# An antibody Fv on the helical face of a GYD domain protein

The surface this antibody covers is mostly helical, with charged and polar side chains surrounding a hydrophobic patch. It belongs to a GYD domain-containing protein from Methanotrichaceae, and the sequence shown may be just one domain.

Target: MKNYIMLTTLTEEGSRTVKNQPERILQVNKAVESWGAKIVGQYALFGPYDFLTLLQADDDMTILKIAAELGSRGTLKTMTLPAVTIDEFVKGISE

Starting Fv: VH: QVQLVQSEAEVKKPGSSVKVSCKASGGSFDLAFVSWVRQAPGQGLEWMGGIFVLSDDTNYAQKFQGRVTITADKSTSTAYMELSSLRSEDTAVYYCARSKDWFLSGGYLALAYWGQGTLVTVSS VL: DIQMTQSPSSLSASVGDRVTITCRASQSIDIWLNWYQQKPGKAPKLLIYAASKLKSGVPSRFSGSGSGTDFTLTISSLQPEDFATYYCQQDLKLPLTFGQGTKVEIK

Here is the predicted structure of the unmutated complex.
């Protein structure tokens, strides 16, 4: 299981939908999980991004396909960062 | 190209059930919201219910709650509507219709694609 | 449930006329209003979604406007193929609900 941080920016259309039908975020989350990722945390943000989603998946291609599926509809854009936990980082640097 | 093909017209007796099928081709069936809409002779459109195919979440109009069951089979890209305890006033054309997709798009549940309709006649 | 009320119930018009149909929602639906055209013996056809966006392939003489509770479908210059029944429908909340329809007839 690899860790990823996905930052999401809504377009004007996406923002309008979320304002009026915020529950659609939960349905989008179901699609993300059906495509092979596990959502381990999710936050609405202030600033240049609207959402942060913590994802786990077995490989990078799963996350790349998810990002393509999400971004192809003109309602949001994503920036996805592969990540390791601080414990993993400390152990890896110490070896 | 999305296409929806429905099962053939049926003649039913009061008290029986009918199950209408709707086979989809083209597009992403799994990402669809599929609705069933009926129209009695000379009347307007009446939404019966729908299903979010991916999650199997169903929603029914109150009028049909308890008599209608909507299902979807992802492996065959086919949706079904079953209406039980038929009465003469259930005589209508039954349409399946689907959305473009259910993500954060405007018009998400707009019924962009329609089947040809299935006439169900309920007579004694 | 959100109720949708159309007016008029029917209208007569000549080819070339400007036709306006209105739709009112019982509560605010922002822009989540769709318009359908239905000809006798045929399935409905989506014309406009999100109040004002034309579906691909729909002629530009059709336009939609409005937000909140009051919406309008306009046909700028009525053509022979436009004689049909028109329905509005909200998709903000389930259950989806339709207006009762407006029949546009040749004068």
């Amino acid at each position: 299981m690899k860790n990823y941080i996905m930052l999401t920016t809504l377009t004007e259309e996406g923002s309008r939908t979320v304002k009026n039908q915020p529950e659609r975020i939960l349905q989008v989350n179901k699609a993300v999980e059906s495509w092979g990722a596990k959502i381990v945390g999710q936050y609405a943000l202030f600033g240049p991004y609207d959402f942060l989603t913590l994802l786990q998946a077995d490989d990078d291609m799963t996350i790349l396909k998810i990002a393509a599926e999400l971004g192809s509809r003109g309602t949001l854009k994503t920036m996805t960062l592969p990540a390791v936990t601080i414990d993993e980082f400390v152990k890896g640097i110490s070896e | 190209q999305v296409q929806l093909v429905q099962s053939e017209a049926e003649v039913k007796k009061p008290g029986s059930s009918v199950k209408v099928s709707c086979k989809a081709s083209g597009g992403s069936f799994d990402l669809a919201f599929v609705s069933w809409v009926r129209q009695a002779p000379g009347q307007g459109l009446e939404w019966m219910g729908g299903i979010f195919v991916l999650s199997d979440d169903t929603n029914y109009a109150q009028k049909f709650q308890g008599r209608v069951t909507i299902t979807a089979d992802k492996s065959t890209s086919t949706a079904y509507m079953e209406l039980s305890s038929l009465r003469s006033e259930d005589t209508a054309v039954y349409y399946c219709a689907r959305s473009k997709d259910w993500f954060l798009s405007g018009g998400y549940l707009a019924l962009a694609y329609w089947g040809q309709g299935t006439l169900v006649t309920v007579s004694s | 449930d959100i109720q949708m009320t159309q007016s008029p119930s029917s209208l007569s018009a000549s080819v070339g006329d400007r036709v306006t149909i209105t739709c009112r929602a019982s509560q605010s639906i922002d822009i989540w209003l769709n318009w359908y055209q239905q000809k006798p013996g045929k399935a409905p056809k989506l014309l406009i979604y999100a109040a004002s966006k034309l579906k691909s392939g729909v002629p530009s003489r059709f336009s939609g406007s409005g937000s909140g509770t009051d919406f309008t479908l306009t046909i700028s210059s009525l053509q022979p193929e436009d004689f049909a029944t028109y329905y509005c429908q909200q998709d903000l909340k389930l259950p989806l609900t339709f207006g009762q329809g407006t029949k546009v007839e040749i004068k």

All structures and outcomes here come from computation, and no affinity has been measured. Numbering runs sequentially along each chain rather than following an antibody scheme. H: and L: mark the binder's heavy and light chains, and residues without a prefix belong to the target.

At the start, CDR-H3 lies across Val28, Leu70 and their neighbours. CDR-H1 and CDR-H2 meet the stretch from Gln27 to Trp35, while the light chain covers Arg16 to Gln21. Each design makes two changes to the best design so far.

## CDR-H3 and its flanks

The first design changes H: aspartate 101 to phenylalanine and H: leucine 104 to lysine, and predicted binding is reduced. H:Asp101 had a salt bridge with Arg73, and H:Leu104 sat among Thr17, Val18, Arg24, Val28 and Thr75. The variant cannot be placed with confidence, so its contacts are unknown. Putting a charge into that largely nonpolar site may be costly, as may losing the bridge.

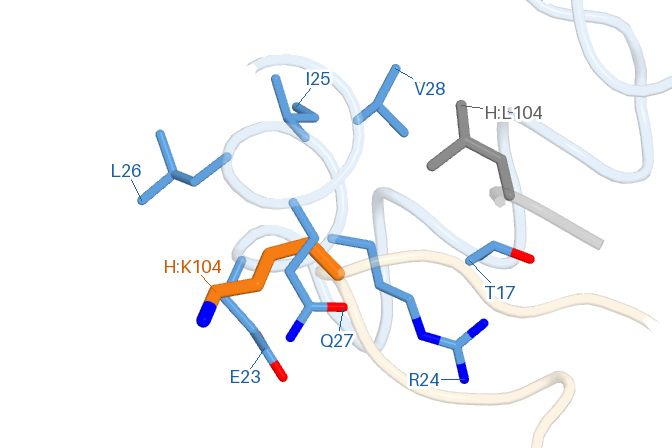
H: leucine 104 to lysine, laid onto the earlier pose near Thr17, Arg24 and Val28, with the old side chain gray, the new one orange and target residues blue. These views use one predicted model apiece and draw its polar contacts as dashes; the description keeps to bonds found in a majority of the models.

Changing H: glycine 106 to aspartate and L: aspartate 91 to threonine improves predicted binding greatly, and both are carried forward. Each keeps its backbone hydrogen bond, H:Asp106 to Glu13 and L:Thr91 to Gln21. H:Asp106 also rests against Glu13 despite their like charges. Elsewhere, H:Trp102 gains contact with Trp35, Leu70 and Arg73, while H:Asp101 loses its salt bridge. The local contacts explain little, but better seating of the tryptophan may contribute.

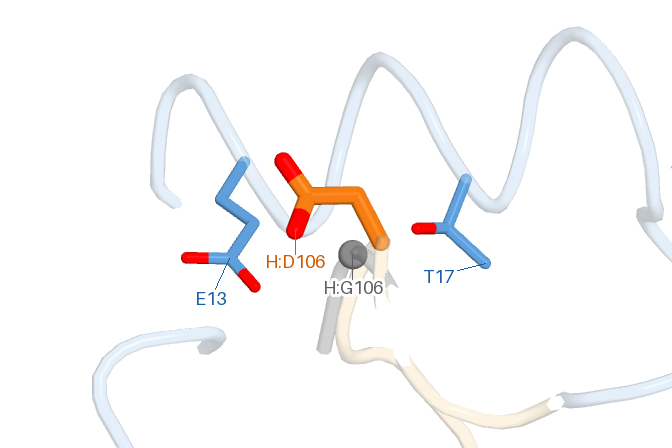
H: glycine 106 to aspartate, with Glu13 and Thr17.

With H: leucine 31 to glutamate and L: aspartate 30 to tryptophan, predicted binding is improved, making this the best design so far. In CDR-H1, H:Glu31 trades the leucine's contact with Trp35 for a salt bridge to Arg73. In CDR-L1, L:Trp30 lies against Arg16 and Asn20, where the aspartate had only grazed Asn20. Either the charge pairing or the broader aromatic surface could account for the gain.

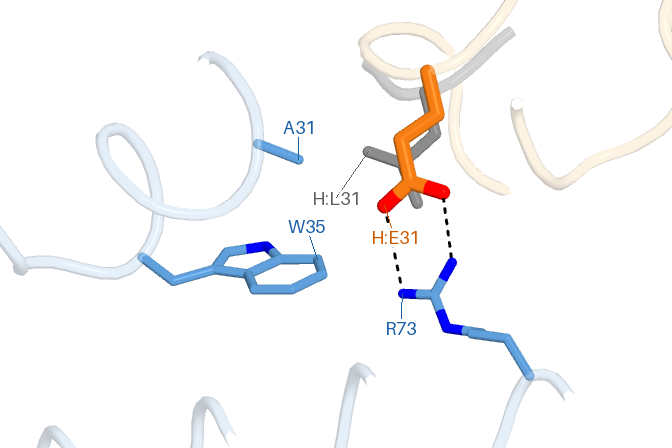
H: leucine 31 to glutamate, with Ala31, Trp35 and Arg73.

## The heavy-chain loops and the hydrophobic patch

The next design takes H: serine 28 to arginine and H: leucine 54 to aspartate. Predicted binding is sharply reduced. Position H:28 makes no lasting contact before or after. H:Leu54 had rested on Lys30 and Ala31, but the aspartate holds neither, and neighbouring H:Phe52 and H:Ser55 let go of Gln27. This suggests that CDR-H2 depends on a nonpolar contact here.

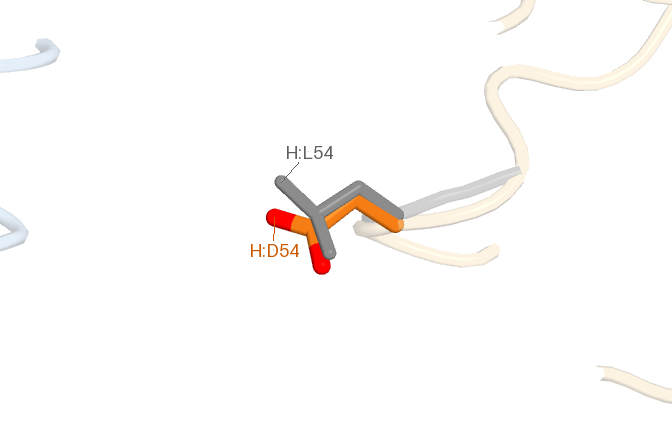
H: leucine 54 to aspartate, with the old binder laid onto the new pose and no target residue near enough to draw.

Pairing H: leucine 104 to tyrosine with L: tryptophan 30 to tyrosine reduces predicted binding. H:Tyr104 keeps the leucine's contacts and reaches further, to Leu10, Val18, Ile25 and Leu76. L:Tyr30 keeps Asn20 but loses Arg16. The wider reach brings no net benefit, perhaps because the ring crowds the pocket or buries a hydroxyl, though the light-chain change could also be responsible.

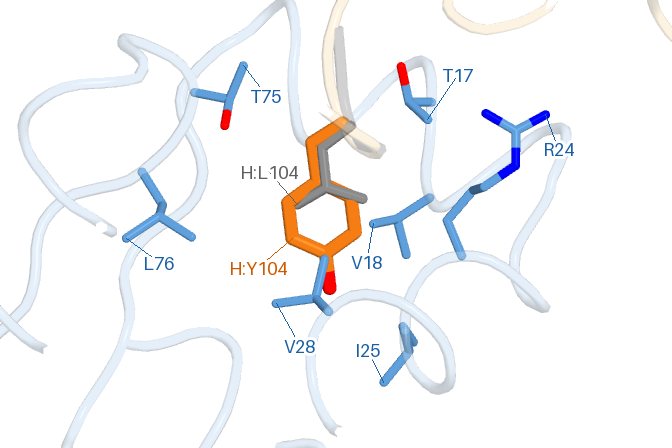
H: leucine 104 to tyrosine, among Val18, Arg24, Ile25, Val28 and Leu76.

After H: aspartate 57 to serine and H: phenylalanine 103 to histidine, predicted binding is much reduced. H:Asp57 only brushed Gln27, whereas H:Phe103 lay across Arg24, Gln27 and Val28, with a backbone hydrogen bond to Arg24. No reliable pose emerges. The smaller, more polar histidine is the likelier cause, since it replaces the more engaged residue.

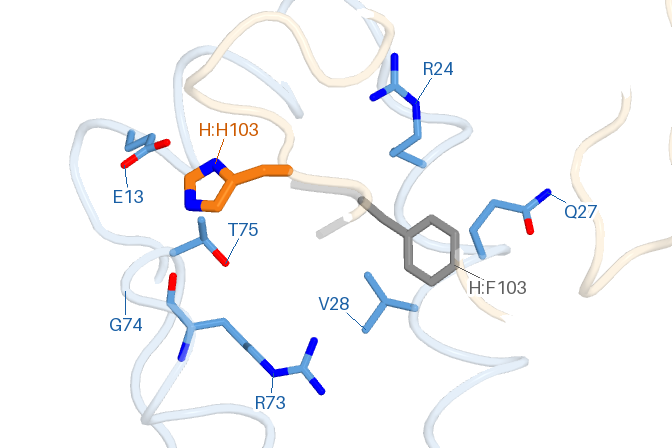
H: phenylalanine 103 to histidine, laid onto the earlier pose beside Arg24, Gln27 and Val28.

A conservative pair, H: glutamate 31 to aspartate and H: phenylalanine 103 to tyrosine, reduces predicted binding. H:Asp31 still bridges to Arg73. H:Tyr103 retains Gln27, Val28 and the backbone bond but no longer lies against Arg24, and H:Ser55 loses its hydrogen bond to Gln27. The added hydroxyl or the shorter acid may shift the loops, and a new H:Asp57 bridge to Lys30 does not compensate.

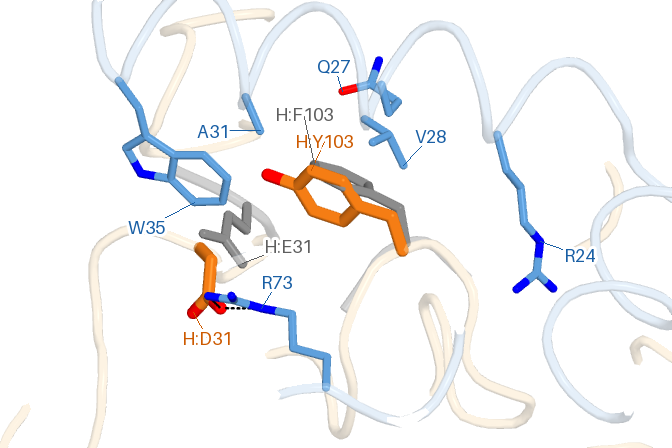
H: phenylalanine 103 to tyrosine and H: glutamate 31 to aspartate, with Arg24, Gln27, Val28 and Arg73.

## The tip of CDR-H3 and its neighbours

Changing H: phenylalanine 52 to glutamate and H: tryptophan 102 to proline leaves predicted binding greatly reduced. H:Glu52 stays on Gln27 and adds a hydrogen bond to it. H:Trp102 had spanned Val28, Trp35, Leu70, Arg73 and Thr75, also hydrogen bonding to Thr75, and proline keeps only Arg73. Uncovering this hydrophobic patch probably accounts for much of the loss.

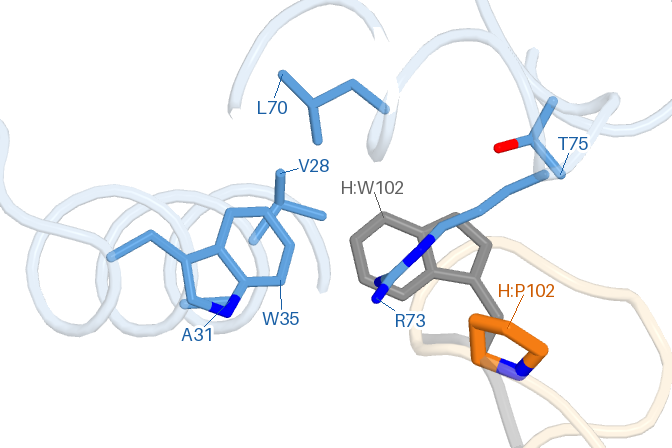
H: tryptophan 102 to proline, with Val28, Trp35, Leu70, Arg73 and Thr75.

For H: glutamate 31 to tyrosine with H: phenylalanine 103 to glutamate, the result is a large reduction in predicted binding. The variant's position on the target is uncertain. Tyrosine cannot reproduce the salt bridge to Arg73, and glutamate replaces the ring over Val28 with a charge. Either could unsettle the interface.

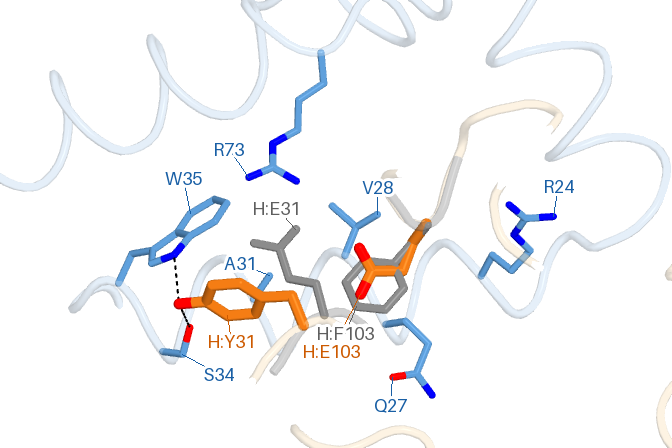
H: phenylalanine 103 to glutamate and H: glutamate 31 to tyrosine, with Arg24, Val28, Trp35 and Arg73.

The following design changes H: leucine 54 to glutamate and H: phenylalanine 103 to leucine, and predicted binding is strongly reduced. H:Glu54 touches Ala31 but loses Lys30, forming no salt bridge despite the opposite charge. H:Leu103 keeps Gln27, Val28 and the backbone bond but gives up the packing against Arg24. Nonpolar character alone may not replace a flat ring, although the acid clouds that inference.

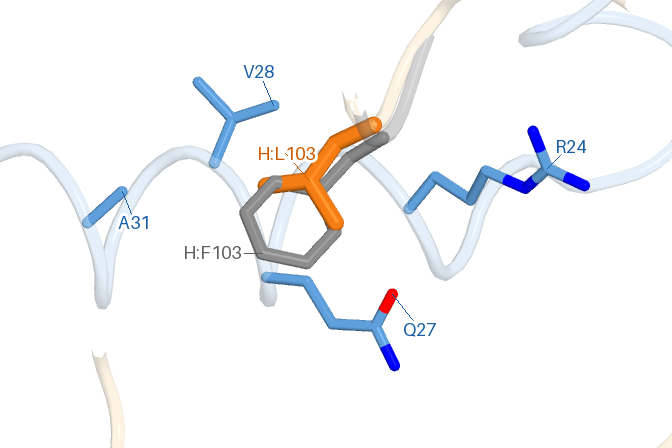
H: phenylalanine 103 to leucine, with Arg24, Gln27, Val28 and Ala31.

Together, H: phenylalanine 103 to proline and H: leucine 104 to phenylalanine reduce predicted binding by a wide margin. H:Pro103 retains the same partners, and H:Phe104 extends to Leu10, Val18, Ile25 and Leu76 as tyrosine did. The contacts do not explain the drop. Proline may strain the loop, or the ring may fit the pocket poorly.

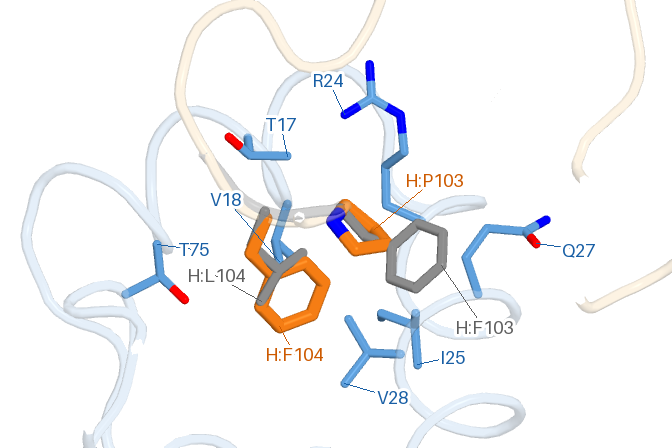
H: leucine 104 to phenylalanine and H: phenylalanine 103 to proline, with Val18, Arg24, Gln27 and Val28.

## The rim of the site

Combining H: serine 28 to arginine with L: tryptophan 32 to tyrosine improves predicted binding, and this becomes the best design so far. H:Arg28 now reaches Glu69 for a salt bridge, although it also approaches the like-charged Arg73. L:Tyr32 gives up the tryptophan's contact with Arg16, but hydrogen bonds to Asn20 and lies against Asn20 and Gln21. Both changes plausibly suit these polar edges. The result also points to H:Asp54 as the liability in the earlier design containing H:Arg28.

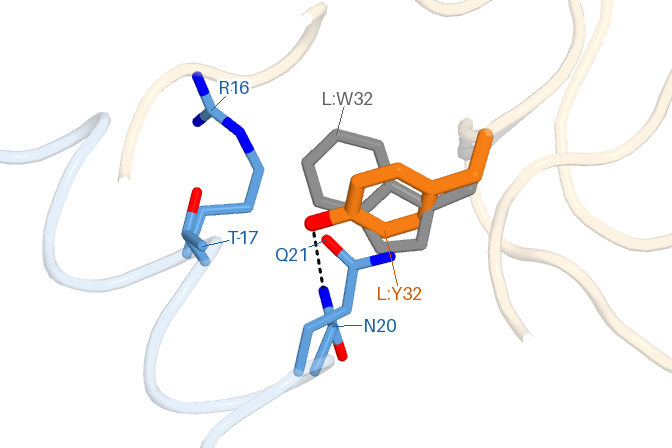
L: tryptophan 32 to tyrosine, with Arg16, Thr17, Asn20 and Gln21.

With L: tryptophan 30 to aspartate and L: leucine 92 to tyrosine, predicted binding is essentially unchanged, and neither change is kept. L:Asp30 replaces packing on Asn20 with a hydrogen bond. L:Tyr92 adds packing on Asn20 and preserves the backbone bond to Gln21. This edge appears tolerant, or the two effects cancel.

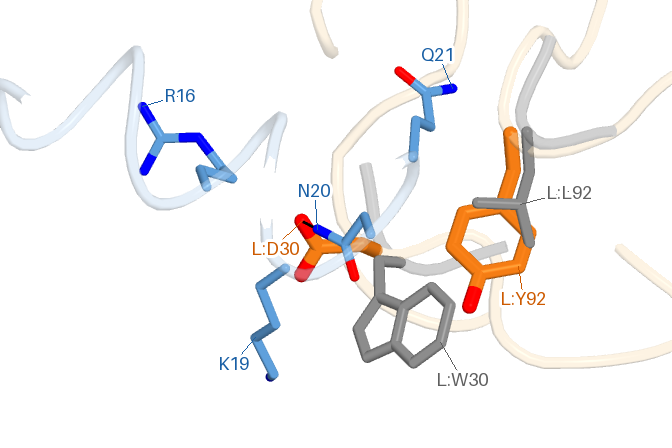
L: leucine 92 to tyrosine and L: tryptophan 30 to aspartate, with Arg16, Asn20 and Gln21.

Changing H: leucine 54 to aspartate alongside L: leucine 94 to tyrosine reduces predicted binding severely. Neither side chain at L:94 has a stable target contact. H:Asp54 leaves Lys30 and Ala31 for Trp35, where it hydrogen bonds, and H:Ser55 loses Gln27 and Lys30. The new bond seems a poor exchange for the original seating of CDR-H2.

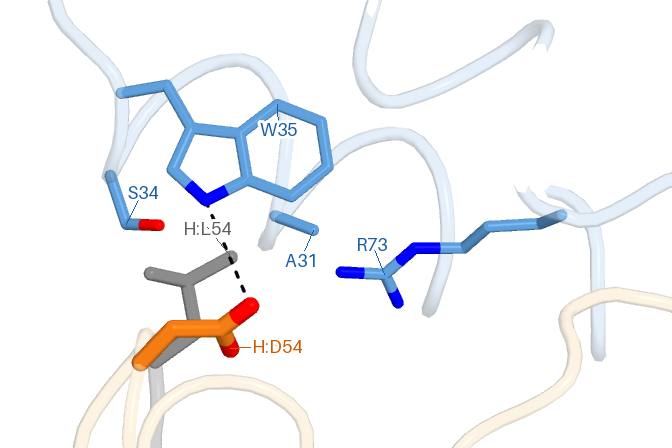
H: leucine 54 to aspartate, with the old binder laid onto the new pose near Ala31, Ser34 and Trp35.

When H: leucine 54 to aspartate is paired with L: leucine 92 to tyrosine, predicted binding is far lower. H:Asp54 only skims Gln27 and Lys30, and H:Phe52 and H:Ser55 lose their hold. L:Tyr92 makes only faint contact with Asn20 and Gln21, without the backbone bond. Since that tyrosine was tolerated in another pairing, the aspartate is the probable cause.

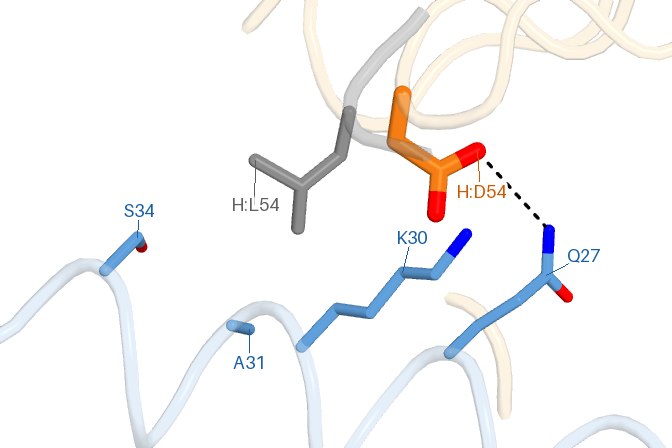
H: leucine 54 to aspartate, with Gln27, Lys30, Ala31 and Ser34.

## CDR-H2 and CDR-H3

The pair H: aspartate 57 to asparagine and H: tryptophan 102 to aspartate greatly reduces predicted binding. H:Asn57 loses what was only a marginal contact with Gln27. H:Asp102 abandons the hydrophobic patch and scarcely reaches Arg73. As with proline, a small side chain seems unable to replace the indole.

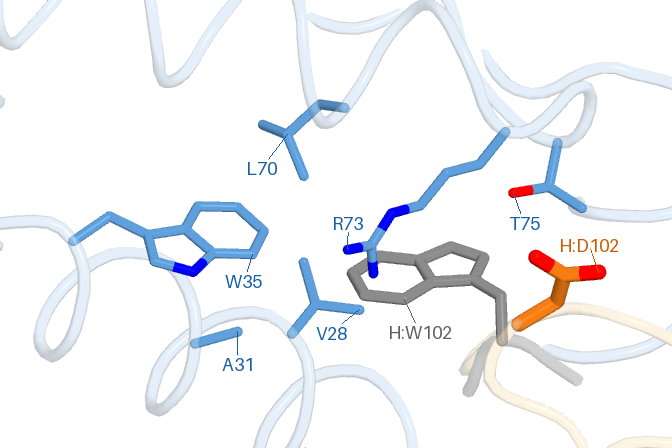
H: tryptophan 102 to aspartate, with Val28, Trp35, Leu70, Arg73 and Thr75.

Changing H: aspartate 57 to asparagine with H: leucine 104 to methionine reduces predicted binding. H:Asn57 again makes no persistent contact. H:Met104 keeps the leucine's partners and adds packing on Gly14 and Thr17, but H:Phe103 loses its backbone bond to Arg24. The flexible methionine may support the loop less well. With H:Asn57 common to both designs, this smaller loss suggests that H:Asp102 drove much of the previous one.

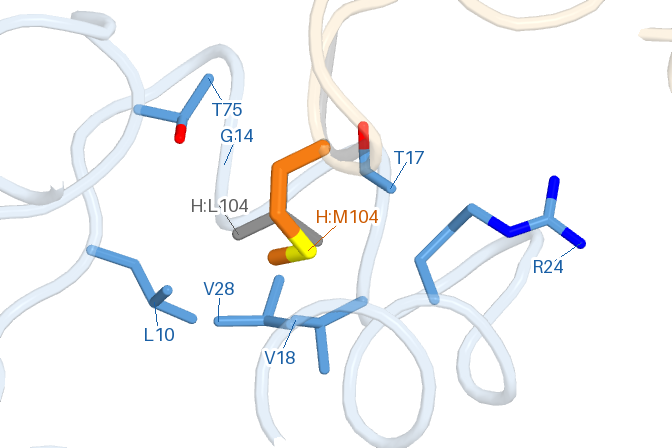
H: leucine 104 to methionine, with Gly14, Thr17, Arg24, Val28 and Thr75.

## The whole interface

The best design overall is the one that introduced H:Arg28 with L:Tyr32, and it also carries H:Glu31, H:Asp106, L:Trp30 and L:Thr91. Its interface is modelled with confidence, and predicted binding is greatly improved over the start.

Final Fv: VH: QVQLVQSEAEVKKPGSSVKVSCKASGGRFDEAFVSWVRQAPGQGLEWMGGIFVLSDDTNYAQKFQGRVTITADKSTSTAYMELSSLRSEDTAVYYCARSKDWFLSDGYLALAYWGQGTLVTVSS VL: DIQMTQSPSSLSASVGDRVTITCRASQSIWIYLNWYQQKPGKAPKLLIYAASKLKSGVPSRFSGSGSGTDFTLTISSLQPEDFATYYCQQTLKLPLTFGQGTKVEIK

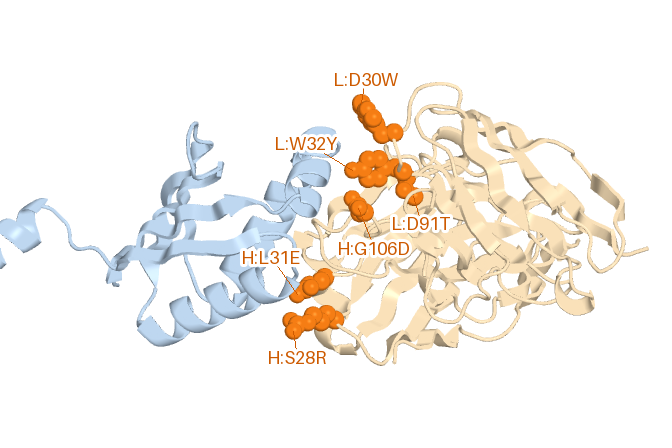
The final complex, with the target pale blue, the binder pale orange and side chains that differ from the start as orange spheres.

The predictions favor a hydrophobic CDR-H3 tip. Tryptophan at H:102 covers Val28, Trp35 and Leu70, phenylalanine at H:103 lies over Gln27 and Val28, and leucine at H:104 fits between Arg24, Val28 and Thr75. Backbone hydrogen bonds to Glu13, Thr17 and Arg24 hold this loop, and leucine at H:54 supports CDR-H2 against Lys30 and Ala31.

Around that core, they favor complementary polar groups: arginine at H:28 for Glu69, glutamate at H:31 for Arg73, and tyrosine at L:32 for Asn20. H:Asp106, which bridges to Arg16 in the final model, and L:Thr91 are worth keeping together. L:30 and L:92 appear more forgiving. Because the changes came in pairs, each individual preference remains an inference.

The predictions argue against acids at H:54, small side chains at H:102, and replacing H:Phe103 or H:Leu104, even with a close relative or a larger side chain that touches more of the target.